Q: The target is a polymerase beta nucleotidyltransferase domain-containing protein from unclassified Candidatus Margulisiibacteriota.

Target sequence: MTRQQYLEIIKNKIKKYNVLSVYIFGSYAKGTDQENSDIDLLMILDDDQQTEQVVNALSIELFPREYPIDILAYTRNQIKSKLKWNTFFQSIKKEGILIYGQDVIRVD

Starting nanobody, numbered sequentially: QVQLQESGGGLVQAGGSLRLSCAASGSISSKYPAGWYRQAPGKQREFVAISIGGLIFYAGSVKGRFTISRDNAKNTVYLQMNSLEPEDTAVYYCNVNDEGENYWGQGTQVTVSA

In silico complex, binder last:
């Protein structure tokens, strides 16, 4: 299975969880990715979603992992709060690339 | 500093096709992520297609109808849009990430009439 095919499987699985958006960050977003690089994903969920439940369900569905993929999940309100104070999330706002859904981080 | 220029938008009847182009000027790395996004009036900008790290993704609503491609010699990214529907009406923006910085074009209008 190629990495492209694997990520399409993940994309199809996230549709059922009402995910608002997914951003890729890290080396892939910067164009510095190498053959063995992790793919870093940030999922943003609606505020009525339980992020731990969604991540746990995805982890079960993706076991065993074919490729190294890190998935973070936060609600829209959680991201709004973290963007105010947290330099890691501020860097994702600057460097992250939307690959699914709506651009809820870069609201003008 | 990277500057982006979109072109190829316009008015088209449902079922028709358009090809959007996004030319990047300035100094840019050879392995830059590039993609297309769209924004309809009163809505948030949404993902359409991206070419990143040898990977290609499409929004579900356009998969099978739109094709992203690139010509790295010209620093140009294309979006071939076939089987257009009125719901595809939006301003289309290209985006390029270069060394951790996102650059956006000014947008090109696509209008699909019934």
């Amino acid at each position: 299975m190629t990495r492209q095919q694997y990520l399409e499987i993940i994309k199809n699985k996230i549709k059922k969880y009402n995910v608002l958006s997914v951003y890729i960050f890290g080396s892939y977003a910067k164009g510095t990715d190498q053959e063995n690089s992790d793919i870093d994903l940030l999922m943003i969920l609606d505020d009525d979603q339980q992020t731990e439940q969604v991540v746990n369900a995805l982890s079960i569905e993706l076991f065993p992992r074919e490729y190294p993929i890190d998935i973070l999940a936060y609600t829209r309100n959680q991201i709004k709060s973290k963007l105010k104070w947290n330099t890691f999330f501020q860097s994702i706002k600057k460097e992250g690339i939307l690959i699914y859904g709506q651009d809820v981080i870069r609201v003008d | 500093q990277v500057q982006l220029q979109e072109s190829g938008g316009g008015l088209v009847q449902a079922g028709g096709s358009l090809r959007l182009s996004c030319a990047a000027s300035g100094s840019i790395s050879s392995k830059y992520p590039a993609g297309w996004y769209r924004q309809a009036p009163g809505k948030q900008r949404e993902f359409v297609a991206i070419s990143i790290g040898g990977l290609i993704f499409y929004a579900g609503s356009v998969k099978g109808r739109f094709t992203i491609s690139r010509d790295n010699a010209k620093n140009t990214v294309y979006l071939q849009m076939n089987s257009l529907e009125p719901e595809d009406t939006a301003v289309y923006y290209c985006n390029v990430n270069d060394e951790g910085e996102n650059y956006w074009g000014q947008g090109t209008q696509v209008t699909v009439s019934a």

A: All structures and binding effects here are computed estimates, not measurements.

Q: What is the predicted binding consequence of G53D/N97A/G100D/N102Y?

A: Greatly reduced binding, with no reliable placement on the target. In the parent, CDR3 residues Asn97 and Asn102 hydrogen-bond to the target's backbone from Lys94 to Gly96. Both amides go, and the two new aspartates may lie near the target's Asp33 and Glu95. No single mutation can be blamed.

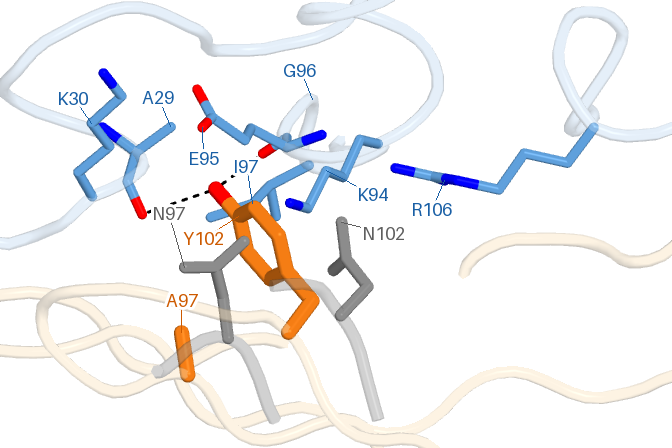
N102Y and N97A near target Lys94, Glu95 and Gly96, with old side chains gray, new ones orange and target residues blue. Only one of the repeated predictions is pictured each time, with dashes for its possible hydrogen bonds; a bond that most other predictions lack is treated as absent in the text.

Q: Is predicted binding worse or better with N97K?

A: Worse. Lysine still lies against the target's Ile97, but trades the hydrogen bond to Glu95's backbone for one to Gly96, perhaps a poor exchange. The binder's Lys31 also loses target Asp33.

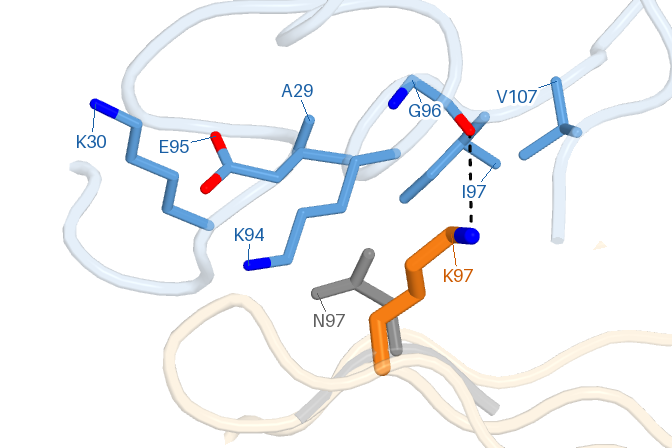
N97K with target Glu95, Gly96 and Ile97.

Q: Does L55P/I56Y/N97T/G100L favour binding or disfavour it?

A: The prediction strongly disfavours it and finds no dependable arrangement. In the parent, CDR2's Leu55 rests against target Arg3, Gln4 and Tyr28, and Ile56's backbone bonds to Gln4. Proline could distort that stretch, and Asn97's amide is gone too, but the effects cannot be separated.

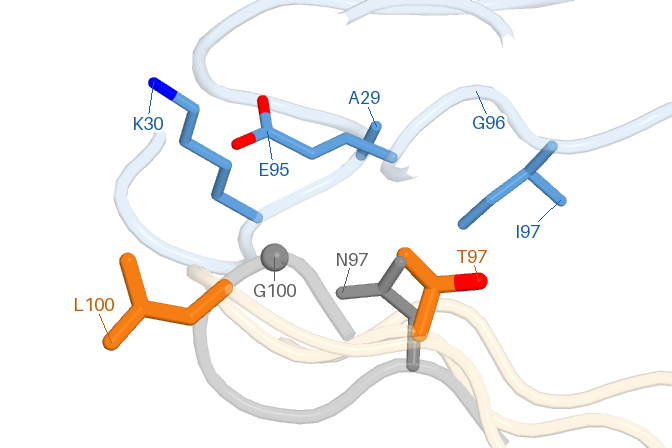
N97T and G100L, overlaid on the parent's pose, near target Lys30, Glu95 and Ile97.

Q: How does modelled binding shift, if at all, with K31R/I52M/Y58L/A59G?

A: Downward. The binder's Arg31 keeps the salt bridge to target Asp33 but loses the hydrogen bond to its backbone. Met52 adds contact with target Ile97, Leu58 retains the backbone bond to target Lys11, and position 59 stays out of contact. These modest changes reveal no clear cause.

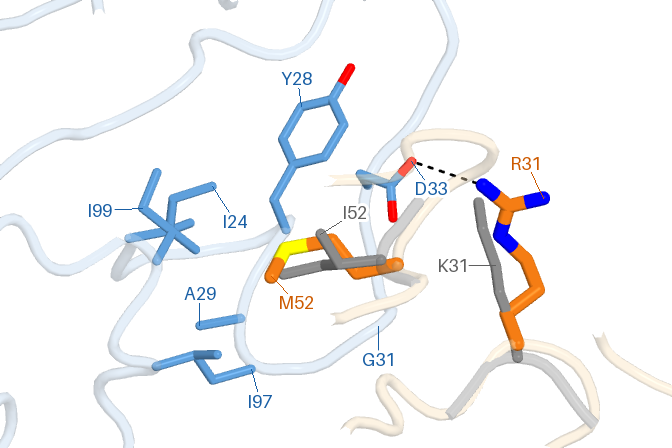
I52M and K31R with target Ile24, Tyr28, Asp33 and Ile97.

Q: Were the binder to carry G53R, how would it fare against the parent?

A: It is predicted to do better, and becomes the parent. This CDR2 glycine only grazed the target's Tyr28 and Asp33. Arginine lies against Tyr28, hydrogen-bonds to its backbone and takes over the Asp33 salt bridge from the binder's Lys31. A long, positive side chain seems to suit an aromatic ring beside an acid.

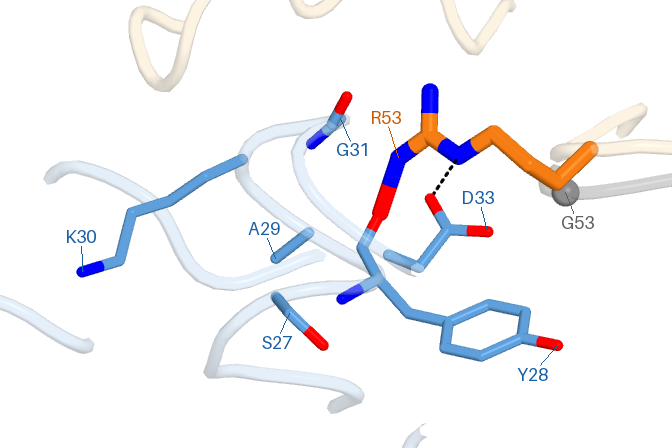
G53R with target Tyr28 and Asp33.

Q: Does I56L reduce affinity?

A: Yes, predicted affinity falls. Either residue bonds to target Gln4 through its backbone, and the binder's Arg53 stops resting on Tyr28. Isoleucine's branching may help shape CDR2, but the contacts do not settle it.

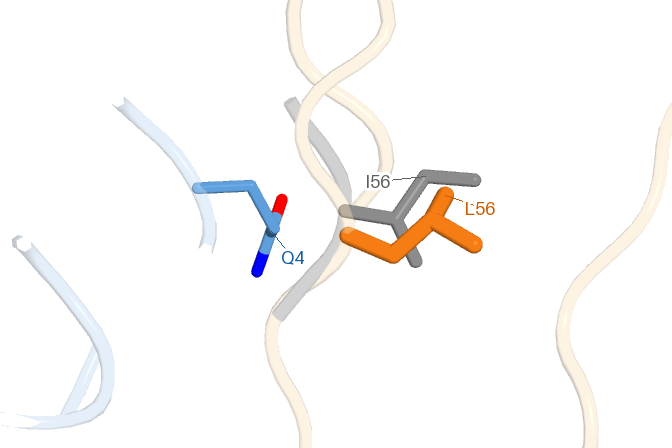
I56L with target Gln4.

Q: What is the expected consequence of N97R?

A: Essentially unaltered binding, so the parent stays. Unlike lysine, arginine preserves the bond to target Glu95's backbone while adding Gly96. The binder's Asn102 moves from target Lys94 and Gly96 to Asp108, so gains and losses may cancel.

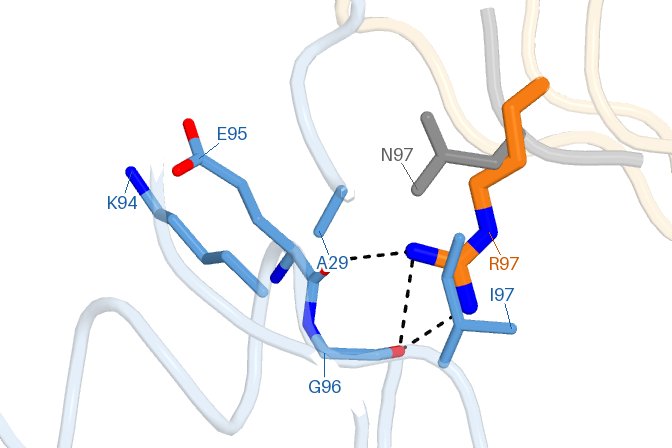
N97R with target Glu95, Gly96 and Ile97.

Q: Is binding worse or better with G54E?

A: Neither; the prediction is about level, and the mutation is not kept. Where glycine brushed target Gln4, glutamate forms a salt bridge with Arg3. The binder's Arg53 loses its packing against Tyr28, which may offset that.

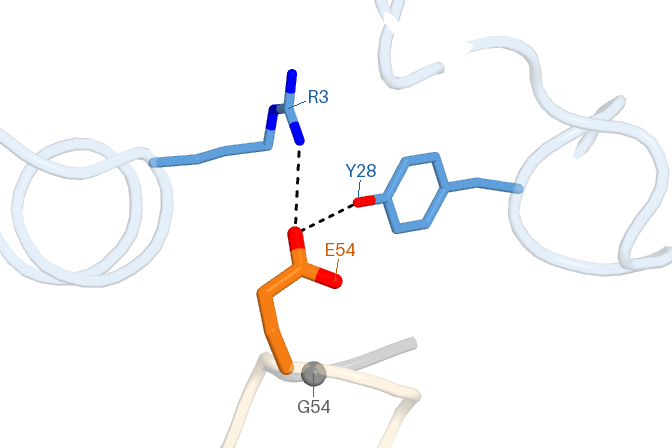
G54E with target Arg3 and Tyr28.

Q: Does I52Y favour binding or disfavour it?

A: It is predicted to disfavour it heavily. Isoleucine sat against target Tyr28; tyrosine also bonds to that backbone and reaches Ala29 and Ile97. But in the binder's framework, Tyr37 loses its hydrogen bond to target Leu98, and Arg45 loses its backbone bond and salt bridge to Asp103. The bulky ring probably levers the framework away.

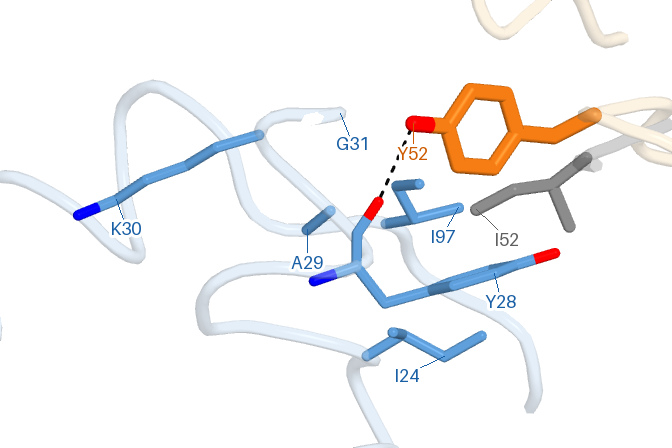
I52Y with target Tyr28, Ala29 and Ile97.

Q: How does binding shift with I56V/Y58W/E101D/N102G?

A: Sharply downward, in the prediction. The binder's Val56 and Trp58 keep their backbone bonds to target Gln4 and Lys11. In CDR3, Asp101 loses a faint contact with target Lys94, and Gly102 loses asparagine's bonds to Lys94 and Gly96. That loosening is a plausible cause, though not isolated.

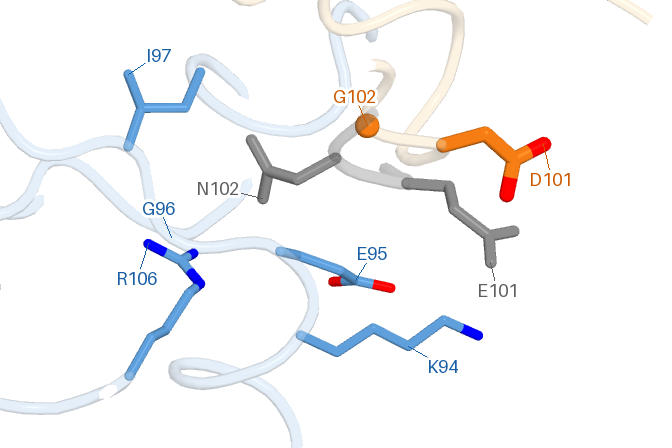
N102G and E101D near target Lys94, Glu95 and Gly96.

Q: How would a binder carrying N97W fare?

A: Likely worse than the parent, by prediction. Tryptophan spreads over target Glu95, Gly96, Ile97 and Arg106 but, like lysine, lacks the Glu95 backbone bond. The binder's Arg45 also loses its salt bridge to Asp103. Extra surface apparently cannot replace these polar contacts.

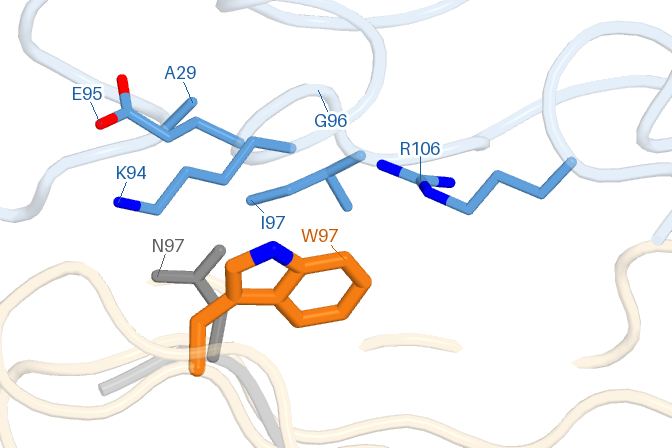
N97W with target Glu95, Gly96, Ile97 and Arg106.

Q: Does A34G/G54E/F57L/N97R reduce affinity?

A: No, computed affinity rises, and all four pass into the new parent. The binder's Leu57 contacts target Ile99, where phenylalanine lay against Leu7 and Lys11, and Leu55 gains Arg3 and Leu7. Glu54 bonds to target Arg3 and Tyr28, Arg97 holds the Glu95 and Gly96 backbone, and Gly34 makes no lasting contact. G54E and N97R were each neutral alone, so the gain may come from F57L, A34G or the combination.

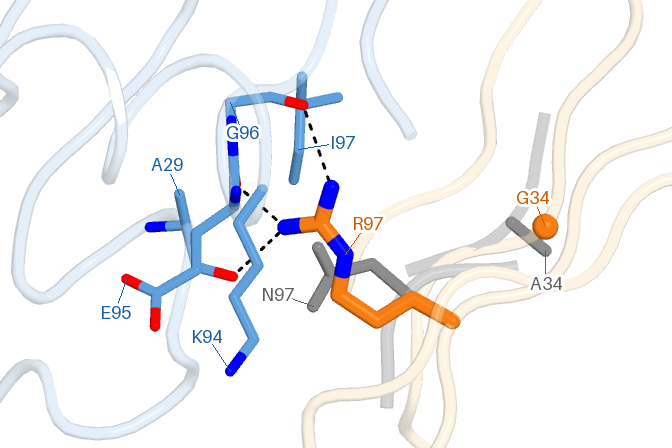
N97R and A34G near target Glu95, Gly96 and Ile97.

Q: What is the predicted consequence of S30N?

A: Binding is about unaltered, and serine stays. Neither side chain at this CDR1 position engages the target consistently.

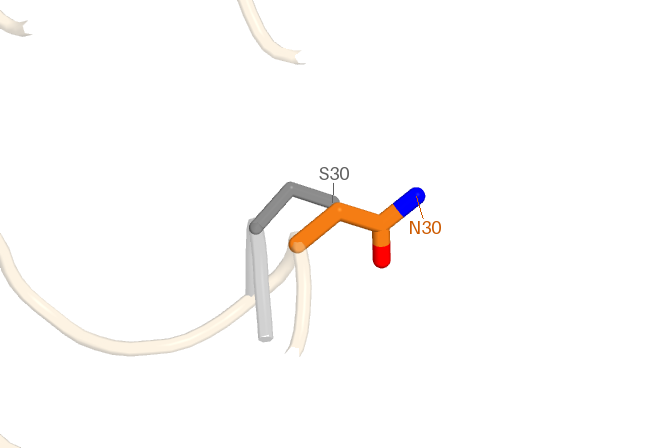
S30N, with no target residue close enough to draw.

Q: Is binding worse or better with Y32N?

A: Neither, as modelled, so tyrosine stays. This CDR1 position also makes no sustained contact. The binder's Arg97 loses its bond to target Gly96, at little apparent cost.

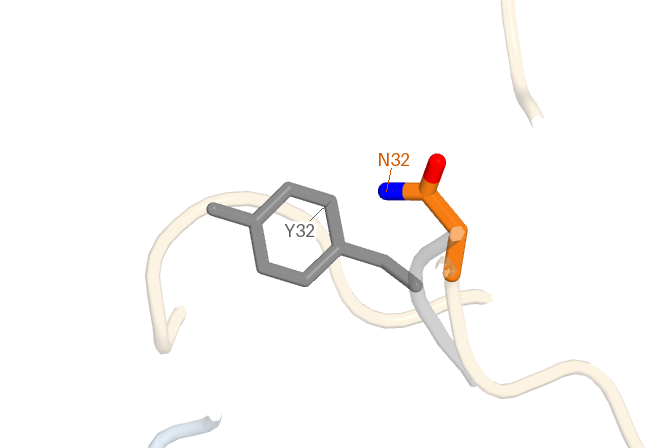
Y32N, with no target residue within drawing range.

Q: Does P33A favour binding or disfavour it?

A: Neither, the prediction suggests, and it is not kept. In this parent the CDR1 proline only skims target Ile97, so alanine has little to lose.

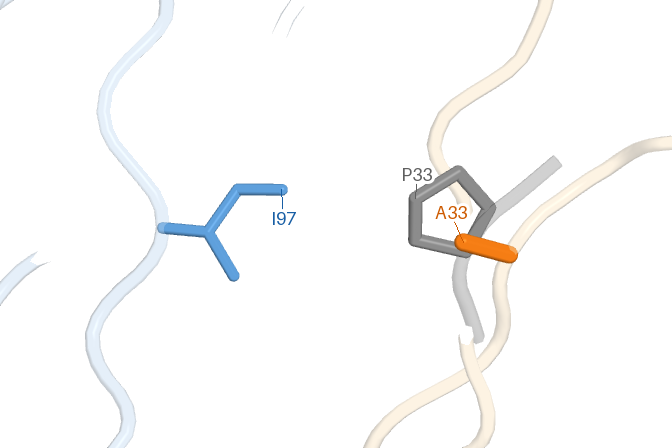
P33A near target Ile97.

Q: How does binding shift with R53H/I56V/N102V?

A: It is predicted to fall. The binder's His53 hydrogen-bonds to target Asp33 but gives up arginine's salt bridge and hold on Tyr28. Val56 keeps its backbone bond to target Gln4, while Val102 loses asparagine's bond to Asp108. The framework's Arg45 also loses its salt bridge to Asp103. Several of these losses could contribute.

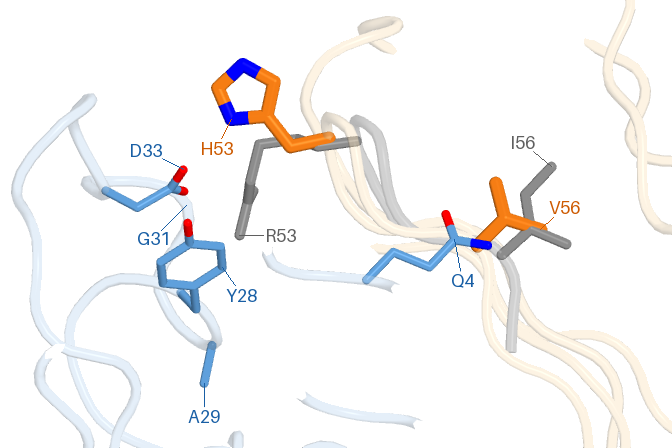
R53H and I56V with target Gln4, Tyr28 and Asp33.

Q: Were the binder to carry P33S/L55V/R97N, how would it fare?

A: Better than the parent in the prediction, so all three are kept. The binder's Val55 retains target Arg3, Gln4 and Leu7 but leaves Tyr28, and Ser33 skims Ile97 as proline did. The restored Asn97 bonds to target Glu95, and Asn102 returns to Lys94 and Gly96. The binder's Lys31 gains target Gly31 and Ile50 regains Ile99, while Glu54 loses its bonds to Arg3 and Tyr28. No one mutation can take the credit.

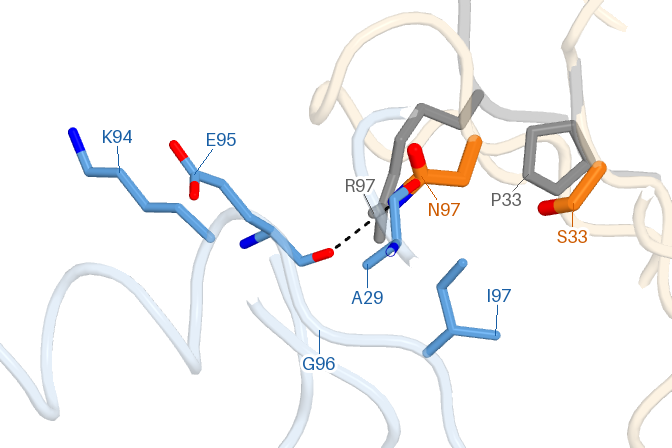
R97N and P33S near target Glu95, Gly96 and Ile97.

Q: Which design is best overall?

A: That one, predicted to bind far better than the start, with a confidently modelled interface. It carries P33S/A34G/G53R/G54E/L55V/F57L.

Its sequence: QVQLQESGGGLVQAGGSLRLSCAASGSISSKYSGGWYRQAPGKQREFVAISIREVILYAGSVKGRFTISRDNAKNTVYLQMNSLEPEDTAVYYCNVNDEGENYWGQGTQVTVSA

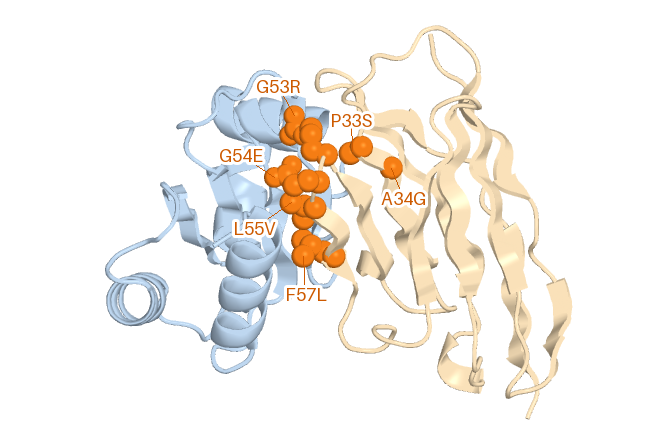
The final complex, with the target pale blue, the binder pale orange and side chains that differ from the start as orange spheres.

Q: What does this target want from a binder?

A: The predictions favour a framework seated along the target's stretch from Leu98 to Asp103, held by aromatic Tyr37 and Phe47 and positive Arg45. In CDR2 they favour arginine at 53, the only single mutation that helped, facing target Tyr28 and Asp33. Around it, the best design has aliphatic side chains at 50, 52, 55 and 57, and backbone bonds from Ile56 and Tyr58 to target Gln4 and Lys11.

In CDR3 they favour side chains that hydrogen-bond to the target's backbone: asparagine or arginine at 97, reaching Glu95, and probably asparagine at 102. Binder positions 30, 32 and 33 appear tolerant.

They disfavour tyrosine at 52, leucine at 56, and lysine or tryptophan at 97. Added contacts seem a poor bargain when they cost the framework its grip.